# Redesigning a minibinder for a LigA domain protein

The target is the extradiol ring-cleavage dioxygenase LigAB LigA subunit domain-containing protein.

Target sequence: MSKLLELMRNLGSDAALAAEYAQDPEAVIRRAGLTGEERRAMLDRDYGAVQRLSGLADGAFATNHIIKAYE

Starting binder: SYEEDRRRLRRAVRRQQRLLDRQFEAVERGASPEEARRLADEIGETFEEIVRLIRRHPEFLKDGKPRNILRATAIAFGFDPEEVLAPVRALQ

Computed backbone of the complex, before any changes:
């Protein structure tokens, strides 16, 4: 499992890490052991690139779920 | 009722954690596009349920677990988690 995918998984399952990420995302990102490209994407908040680099399912259809959640 | 919705939220958060774990594991083993899409649909539906429960009871967002799972879901879908959470935070 890539370090990026591992970080994304742990942000959902590790409450202490998620709380730290909420307060100081840069610190969490910089120590996660990401590739240079992954780190730049996370630091730049380029979550389209983050999704592509992680290999997770394309988020294009997920836009509808986001919209429906807030209707 | 408030207590019923709180129980529903806890169940939905646990379900979302399991779904995200399954999606991460599916990517790791190279699952079919069809399985990946089905998981993503279930994750999206569960995200909708969690957000709707928090919209009814904005104080639920103070609990770290629902907040964390919404962030993780947003990142998994390729969205900025703070942009996704902003409308929910505005309800507080």
């Amino acid at each position: 499992m890539s370090k990026l995918l591992e970080l994304m998984r742990n942000l959902g399952s590790d409450a202490a890490l998620a709380a730290e990420y909420a307060q100081d995302p840069e610190a969490v990102i910089r120590r996660a052991g990401l590739t240079g490209e992954e780190r730049r994407a996370m630091l730049d908040r380029d979550y389209g690139a983050v999704q592509r680099l992680s290999g997770l399912a394309d988020g294009a259809f997920a836009t509808n779920h986001i919209i429906k959640a807030y209707e | 009722s408030y207590e019923e919705d709180r129980r529903r939220l806890r169940r939905a958060v646990r379900r979302q954690q399991r779904l995200l774990d399954r999606q991460f594991e599916a990517v790791e083993r190279g699952a079919s596009p069809e399985e990946a899409r089905r998981l993503a649909d279930e994750i999206g539906e569960t995200f909708e349920e969690i957000v709707r429960l928090i919209r009814r009871h904005p104080e639920f967002l103070k609990d770290g677990k629902p907040r964390n799972i919404l962030r993780a879901t947003a990142i998994a879908f390729g969205f900025d988690p703070e942009e996704v959470l902003a409308p929910v935070r505005a309800l507080q």

All structures and binding effects here are computed predictions, not experimental findings.

## Design 1: Arg55Ala, Phe79Tyr

The binder gets alanine in place of Arg55, which hydrogen-bonds to the target's backbone from Ala69 to Glu71, and tyrosine in place of Phe79, which rests against the target's Thr63 and Ile66. With both substitutions, predicted affinity holds about steady. No reliable pose emerges, so the tie is hard to interpret, and the starting binder remains the parent sequence.

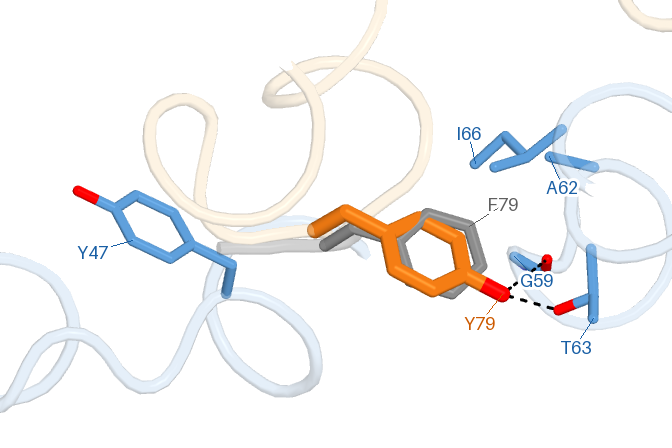
Tyrosine in place of Phe79 near the target's Thr63 and Ile66, with the old side chain gray, the new orange and target residues blue. The close-ups each come from a single predicted structure, whose polar contacts are dashed; a bond that most other predictions lack is treated as absent in the text.

## Design 2: Ala76Ser, Pro87Arg

Serine goes in place of Ala76, which grazes the target's Met8 and Gln51, and arginine in place of Pro87, which lies against its Tyr70. The modelled complex binds more tightly, and both substitutions carry forward. Ser76's backbone hydrogen-bonds to the target's Gln51, while Arg87 and now Leu91 meet its Tyr70. Either substitution could be responsible.

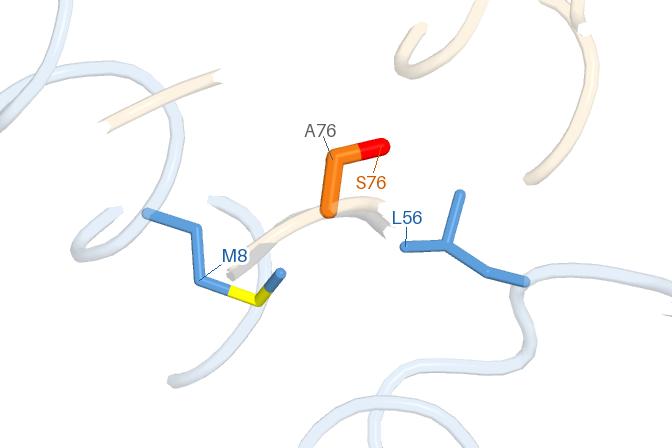
Serine in place of Ala76, beside the target's Met8 and Leu56.

## Design 3: Val27Leu, Phe77Tyr, Asp80Glu, Leu91Lys

This design puts leucine in place of Val27, tyrosine in place of Phe77, glutamate in place of Asp80 and lysine in place of Leu91. The originals touch the target's Leu5, Ala62, Arg45 and Tyr70, respectively. The substitutions may render the binder far less potent than the parent sequence. The pose is uncertain, but larger side chains could crowd several contacts at once.

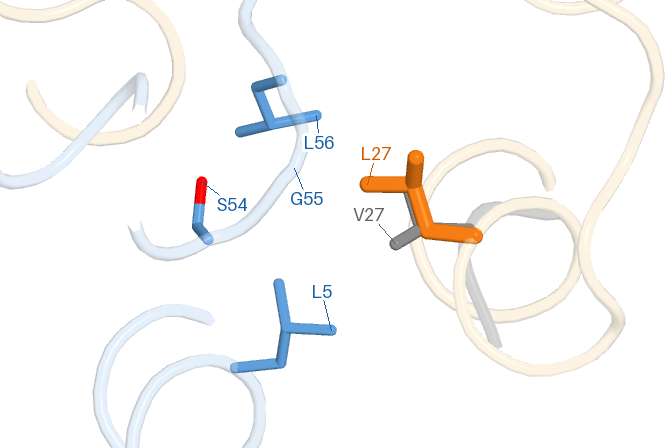
Leucine in place of Val27, near the target's Leu5, Gly55 and Leu56.

## Design 4: Phe24Ala

Here alanine stands in place of Phe24, whose ring covers the target's Leu5, Met8 and Arg9. Should the binder carry this substitution, its affinity is expected to fall. Ala24 reaches the target's Met1 and Arg9 but leaves Leu5 and Met8, probably giving up useful hydrophobic burial in this parent sequence.

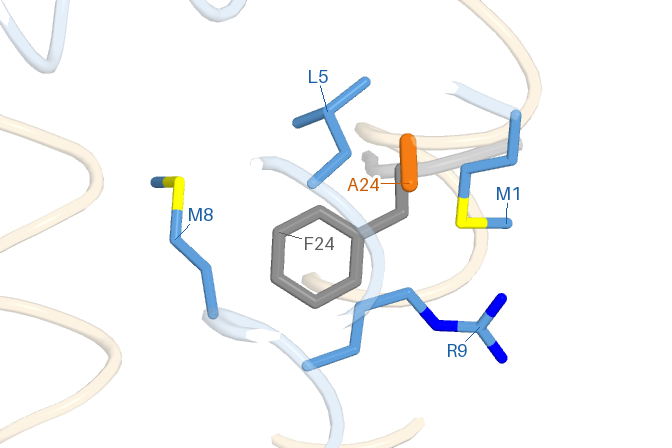
Alanine in place of Phe24, facing the target's Leu5, Met8 and Arg9.

## Design 5: Asp41Glu, Phe47Tyr

Glutamate comes in place of Asp41, which skims the target's Phe61 and His65, and tyrosine in place of Phe47, which sits against its Ile66 and Ala69. The predicted complex binds less tightly than the parent sequence does. A hydroxyl may suit that nonpolar patch poorly, though without a dependable pose this is a guess.

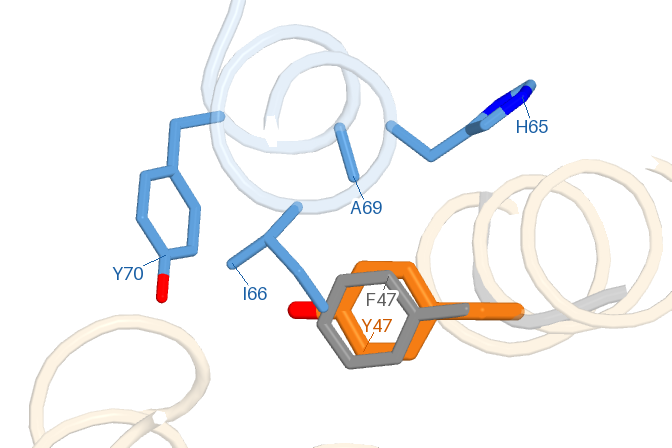
Tyrosine in place of Phe47, near the target's Ile66 and Ala69.

## Design 6: Asn68Ala

The binder takes alanine in place of Asn68, which only brushes the target's Gly12, Ala15 and Ala18. The model makes this binder more potent, and it becomes the parent sequence. Ala68 settles against the target's Ala15. A methyl group likely suits this nonpolar spot better than an amide, and alanine also favors the helix it occupies.

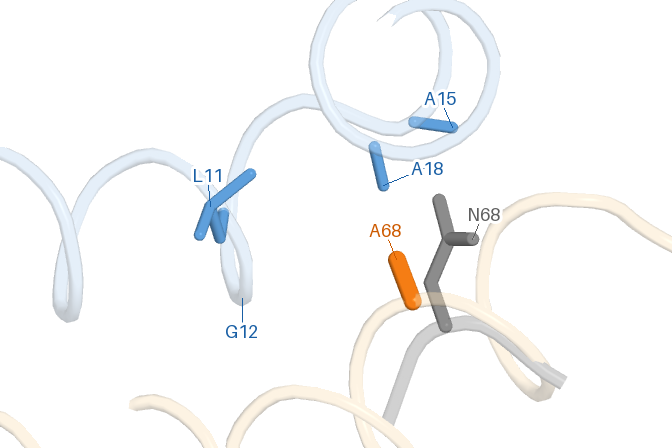
Alanine in place of Asn68, beside the target's Ala15 and Ala18.

## Design 7: Arg67Leu

Next comes leucine in place of Arg67, a helix 4 residue with no lasting target contact. Predicted affinity rises, so the substitution stays. Leu67 makes no lasting contact either, leaving the gain unexplained by the interface.

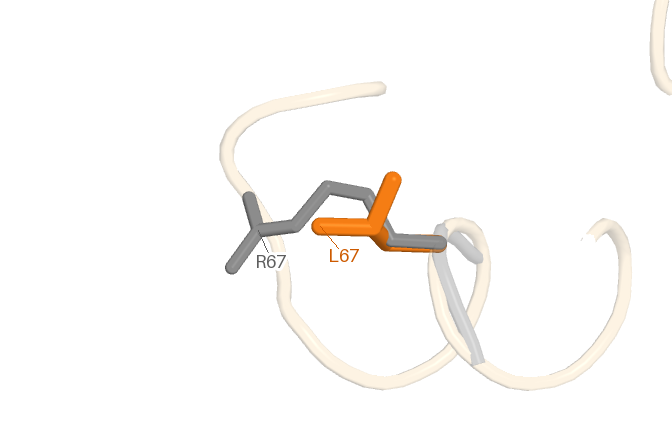
Leucine in place of Arg67, with no target residue close enough to show.

## Design 8: Val51Ala, Arg55Gln

Alanine goes in place of Val51, which touches the target's Ala69, and glutamine in place of Arg55, which hydrogen-bonds to its Glu71 backbone. The computed complex is weaker than that of the parent sequence. Ala51 meets the target's Tyr70 instead, and Gln55 disengages. Both side chains are shorter, which may loosen helix 2's hold on the target's tail.

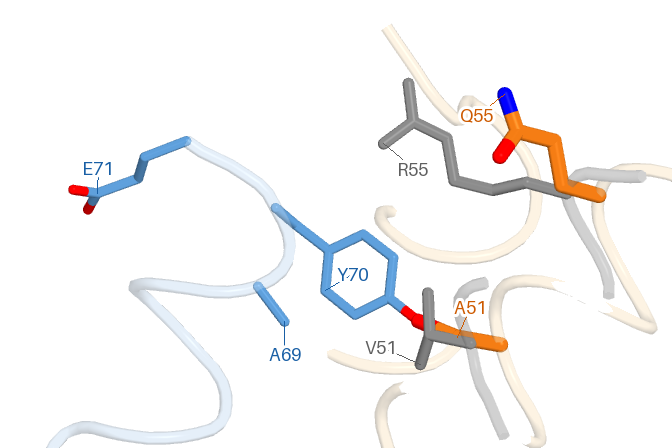
Alanine in place of Val51 and glutamine in place of Arg55, near the target's Ala69, Tyr70 and Glu71.

## Design 9: Glu45Arg, Glu48Arg

This design has arginine in place of both Glu45, which grazes the target's His65, and Glu48, which hydrogen-bonds to it. The pair may leave the binder about equally potent, and the parent sequence stands. Arg48 keeps that bond and Arg45 leans on the same histidine, suggesting that long polar side chains of either charge can serve here.

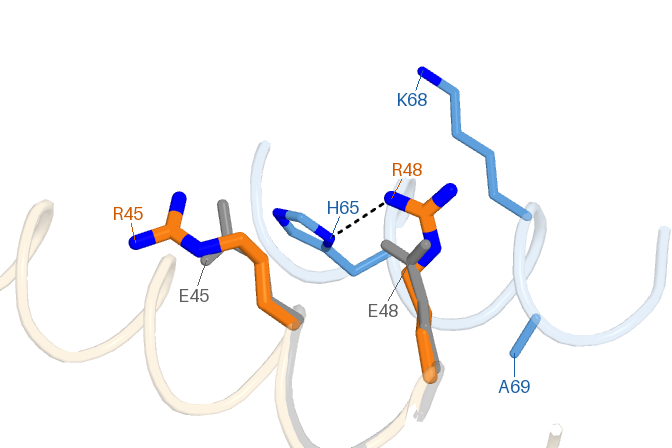
Arginine in place of Glu45 and Glu48, near the target's His65 and Lys68.

## Design 10: Asp21Ala, Ile69Leu

The binder receives alanine in place of Asp21, which forms a salt bridge with the target's Arg9, and leucine in place of Ile69, which lies on its Gly12. Affinity is predicted to drop. Ala21 loses contact and Leu69 hardly reaches the glycine, so either loss could matter.

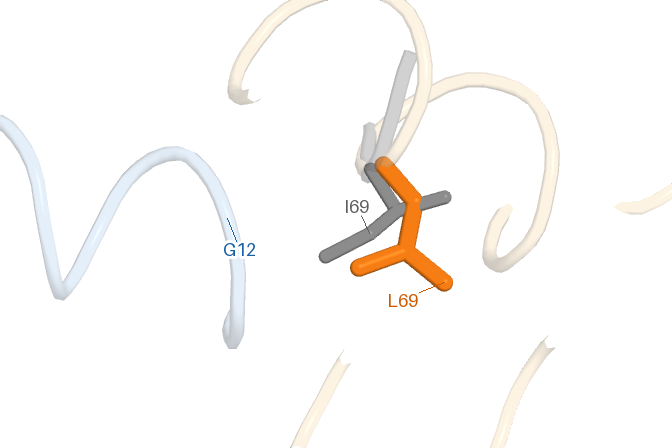
Leucine in place of Ile69, opposite the target's Gly12.

## Design 11: Phe24Ala, Arg55Lys, Gly64Pro, Phe77Ala

Alanine goes in place of Phe24 and Phe77, lysine in place of Arg55, and proline in place of Gly64. On the target, the phenylalanines cover the Leu5 and Ala62 patches, the arginine bonds to Glu71's backbone, and the glycine skims Ala15. The modelled complex binds more tightly, and all four carry forward.

Ala77 and Lys55 preserve their predecessors' contacts, Pro64 stays peripheral, and Ala24 touches only the target's Met1. Since Ala24 alone hurt earlier, the other changes may outweigh its cost, perhaps by stiffening helix 4 or easing its fit.

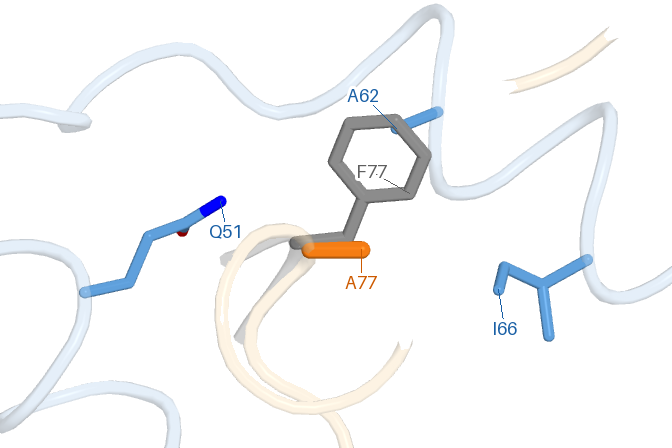
Alanine in place of Phe77, near the target's Gln51, Ala62 and Ile66.

## Design 12: Asp21Ser, Phe79Met

Serine stands in place of Asp21, the salt-bridge partner of the target's Arg9, and methionine in place of Phe79, which meets its Thr63 and Ile66. The predicted binder is more potent and becomes the parent sequence.

Ser21 still touches the target's Arg9, so that salt bridge appears dispensable. Met79 keeps both neighbors, and its flexibility may help it fit. Elsewhere, the binder's Thr73 reaches the target's Ile66, and Glu48 pairs with the target's Lys68.

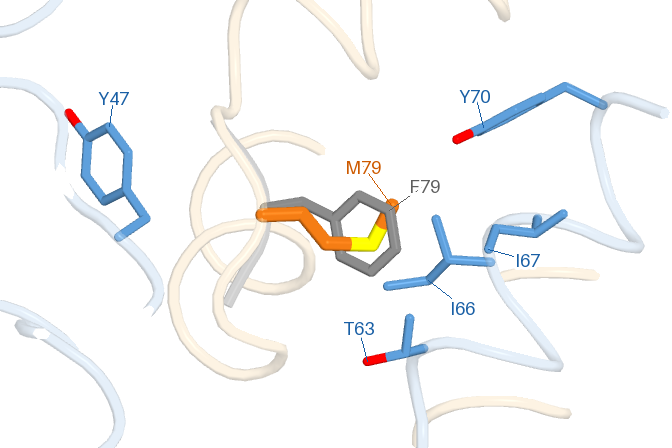
Methionine in place of Phe79, beside the target's Thr63 and Ile66.

## Design 13: Glu25Asp, Ile69Thr, Arg71Tyr, Ala74Val

This design puts aspartate in place of Glu25, threonine in place of Ile69, tyrosine in place of Arg71 and valine in place of Ala74. Ile69 rests on the target's Gly12; the others merely brush its Met1, Ala22 and Ile66, respectively. Computed affinity falls.

Asp25 pairs with the target's Arg9, and Tyr71 meets its Tyr21 and Ala22. Thr69 hydrogen-bonds to its Gly12 backbone, but the binder's Gln17 loses that same bond. The additions apparently fail to repay what they disturb.

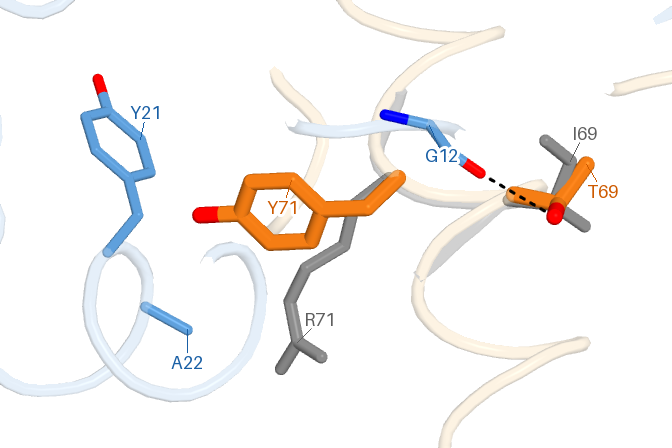
Threonine in place of Ile69 and tyrosine in place of Arg71, near the target's Gly12, Tyr21 and Ala22.

## Design 14: Ile69Phe, Arg71Leu, Ala72Val, Met79Leu

Phenylalanine comes in place of Ile69, valine in place of Ala72, and leucine in place of Arg71 and Met79. Ile69 and Met79 sit on the target's Gly12 and Ile66, while Arg71 and Ala72 graze its Ala22 and Leu11. The predicted complex binds far less tightly than the parent sequence does.

Phe69 and Leu79 retain their partners, Leu71 disengages, and Val72 presses on the target's Leu11. Ala68 leaves the target's Ala15, hinting that added bulk displaces helix 4.

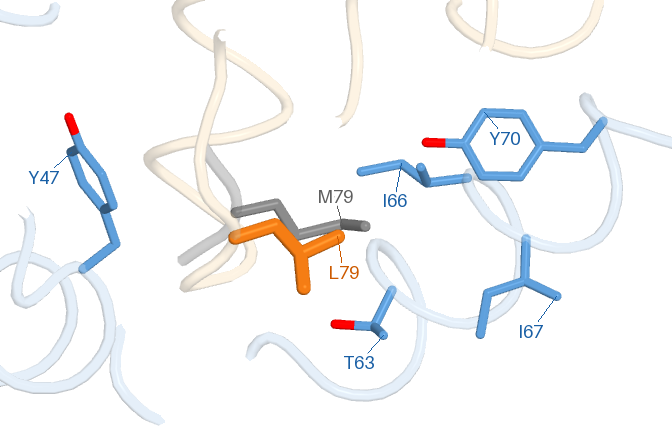
Leucine in place of Met79, beside the target's Thr63 and Ile66.

## Design 15: Glu48Arg, Lys55Thr, Pro81Lys, Leu91Asn

The binder gets arginine in place of Glu48, threonine in place of Lys55, lysine in place of Pro81 and asparagine in place of Leu91. The originals pair with the target's Lys68, skim its Ala69, and lean on its Tyr47 and Tyr70, respectively. The set may make the binder much less potent. No trustworthy pose results, but Arg48 would forfeit the salt bridge, and both tyrosines would lose nonpolar partners.

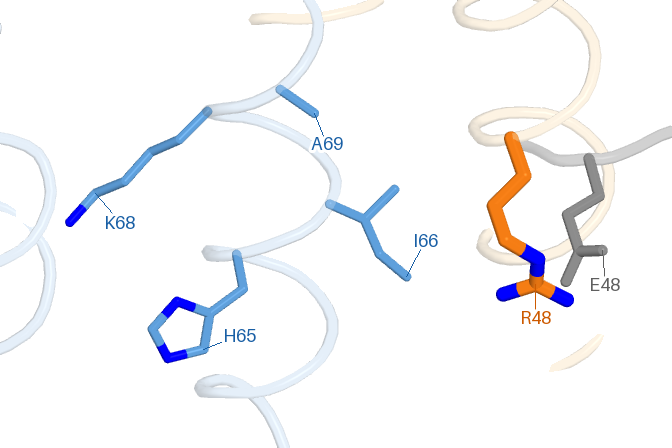
Arginine in place of Glu48, near the target's His65 and Lys68.

## Design 16: Ala40Arg

Here arginine stands in place of Ala40, which nestles against the target's Ala60 and Phe61. With this substitution, affinity is expected to decline. Arg40 touches the target's Asp58 instead, without forming a salt bridge, and is probably too large for the original niche.

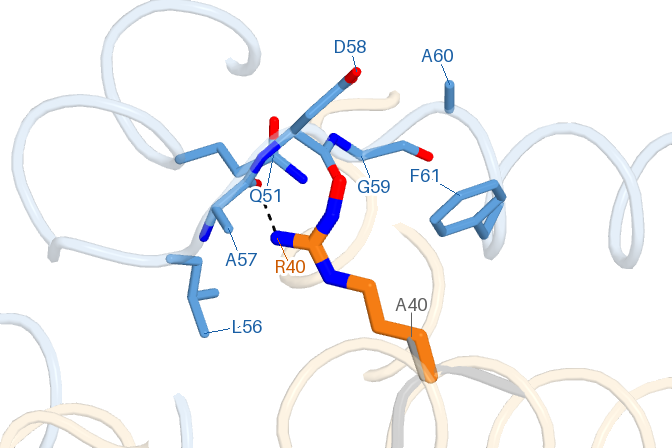
Arginine in place of Ala40, near the target's Asp58, Ala60 and Phe61.

## Design 17: Lys65Glu, Ala68Gly

Glutamate goes in place of Lys65, which brushes the target's Ala15, and glycine in place of Ala68, which sits against it. The modelled complex binds less tightly. Glu65 remains marginal, while Gly68 loses that contact and may weaken the helix.

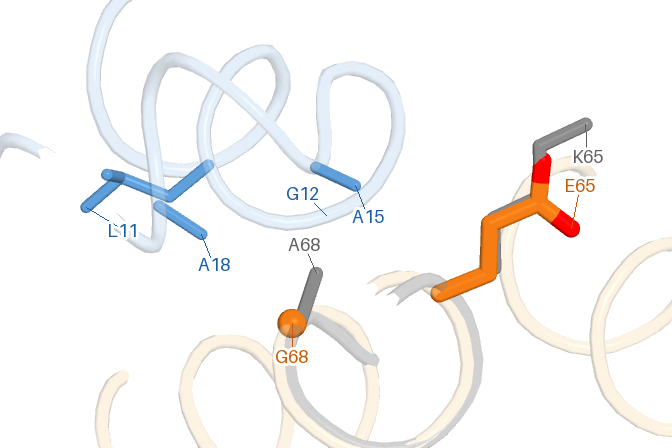
Glutamate in place of Lys65 and glycine in place of Ala68, near the target's Ala15 and Ala18.

## Design 18: Ala68Asn, Arg71Gln

This design has asparagine in place of Ala68, which touches the target's Ala15, and glutamine in place of Arg71, which skims its Ala22. Predicted potency drops far below that of the parent sequence. Asn68 shifts to the target's Ala18, and Gln71 makes no lasting contact. Undoing design 6 likely contributes, though Gln71 may share the blame.

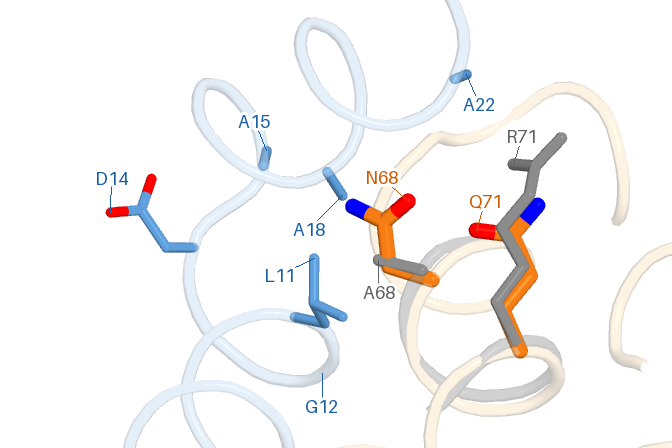
Asparagine in place of Ala68 and glutamine in place of Arg71, near the target's Ala15, Ala18 and Ala22.

## What this target wants

Design 12 is the best overall, predicted to bind far better than the start, with a confidently modelled interface.

Final binder: SYEEDRRRLRRAVRRQQRLLSRQAEAVERGASPEEARRLADEIGETFEEIVRLIKRHPEFLKDPKPLAILRATAISAGMDPEEVLARVRALQ

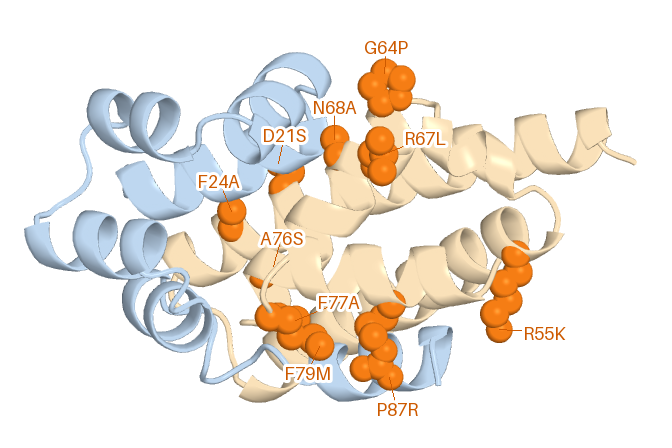
The final complex, with the target pale blue, the binder pale orange and changed side chains as orange spheres.

The predictions favor small binder side chains where the helices approach the target closely: Ala68 against its Ala15, Ala40 against its Ala60 and Phe61, and, less certainly, Ser76 and Ala77 beside its Gln51. Leucine is preferred at binder position 67 despite making no steady contact.

Larger nonpolar residues carry much of the remaining interface. Val27 meets the target's Leu5 and Leu56, Ile69 its Gly12, Phe47 and Met79 its Ile66, Ile75 and Pro81 its Tyr47, and Leu91, alongside Arg87, its Tyr70. Polar links join Gln17 to the target's Gly12 backbone, Glu48 to its His65 and Lys68, and Asp80 to its Arg45.

The models disfavor arginine at binder position 40, asparagine at 68, and trimming Phe24 on its own. Grouped substitutions also caution against crowding helix 4 or making the nonpolar contacts polar, even when a design gains a salt bridge elsewhere.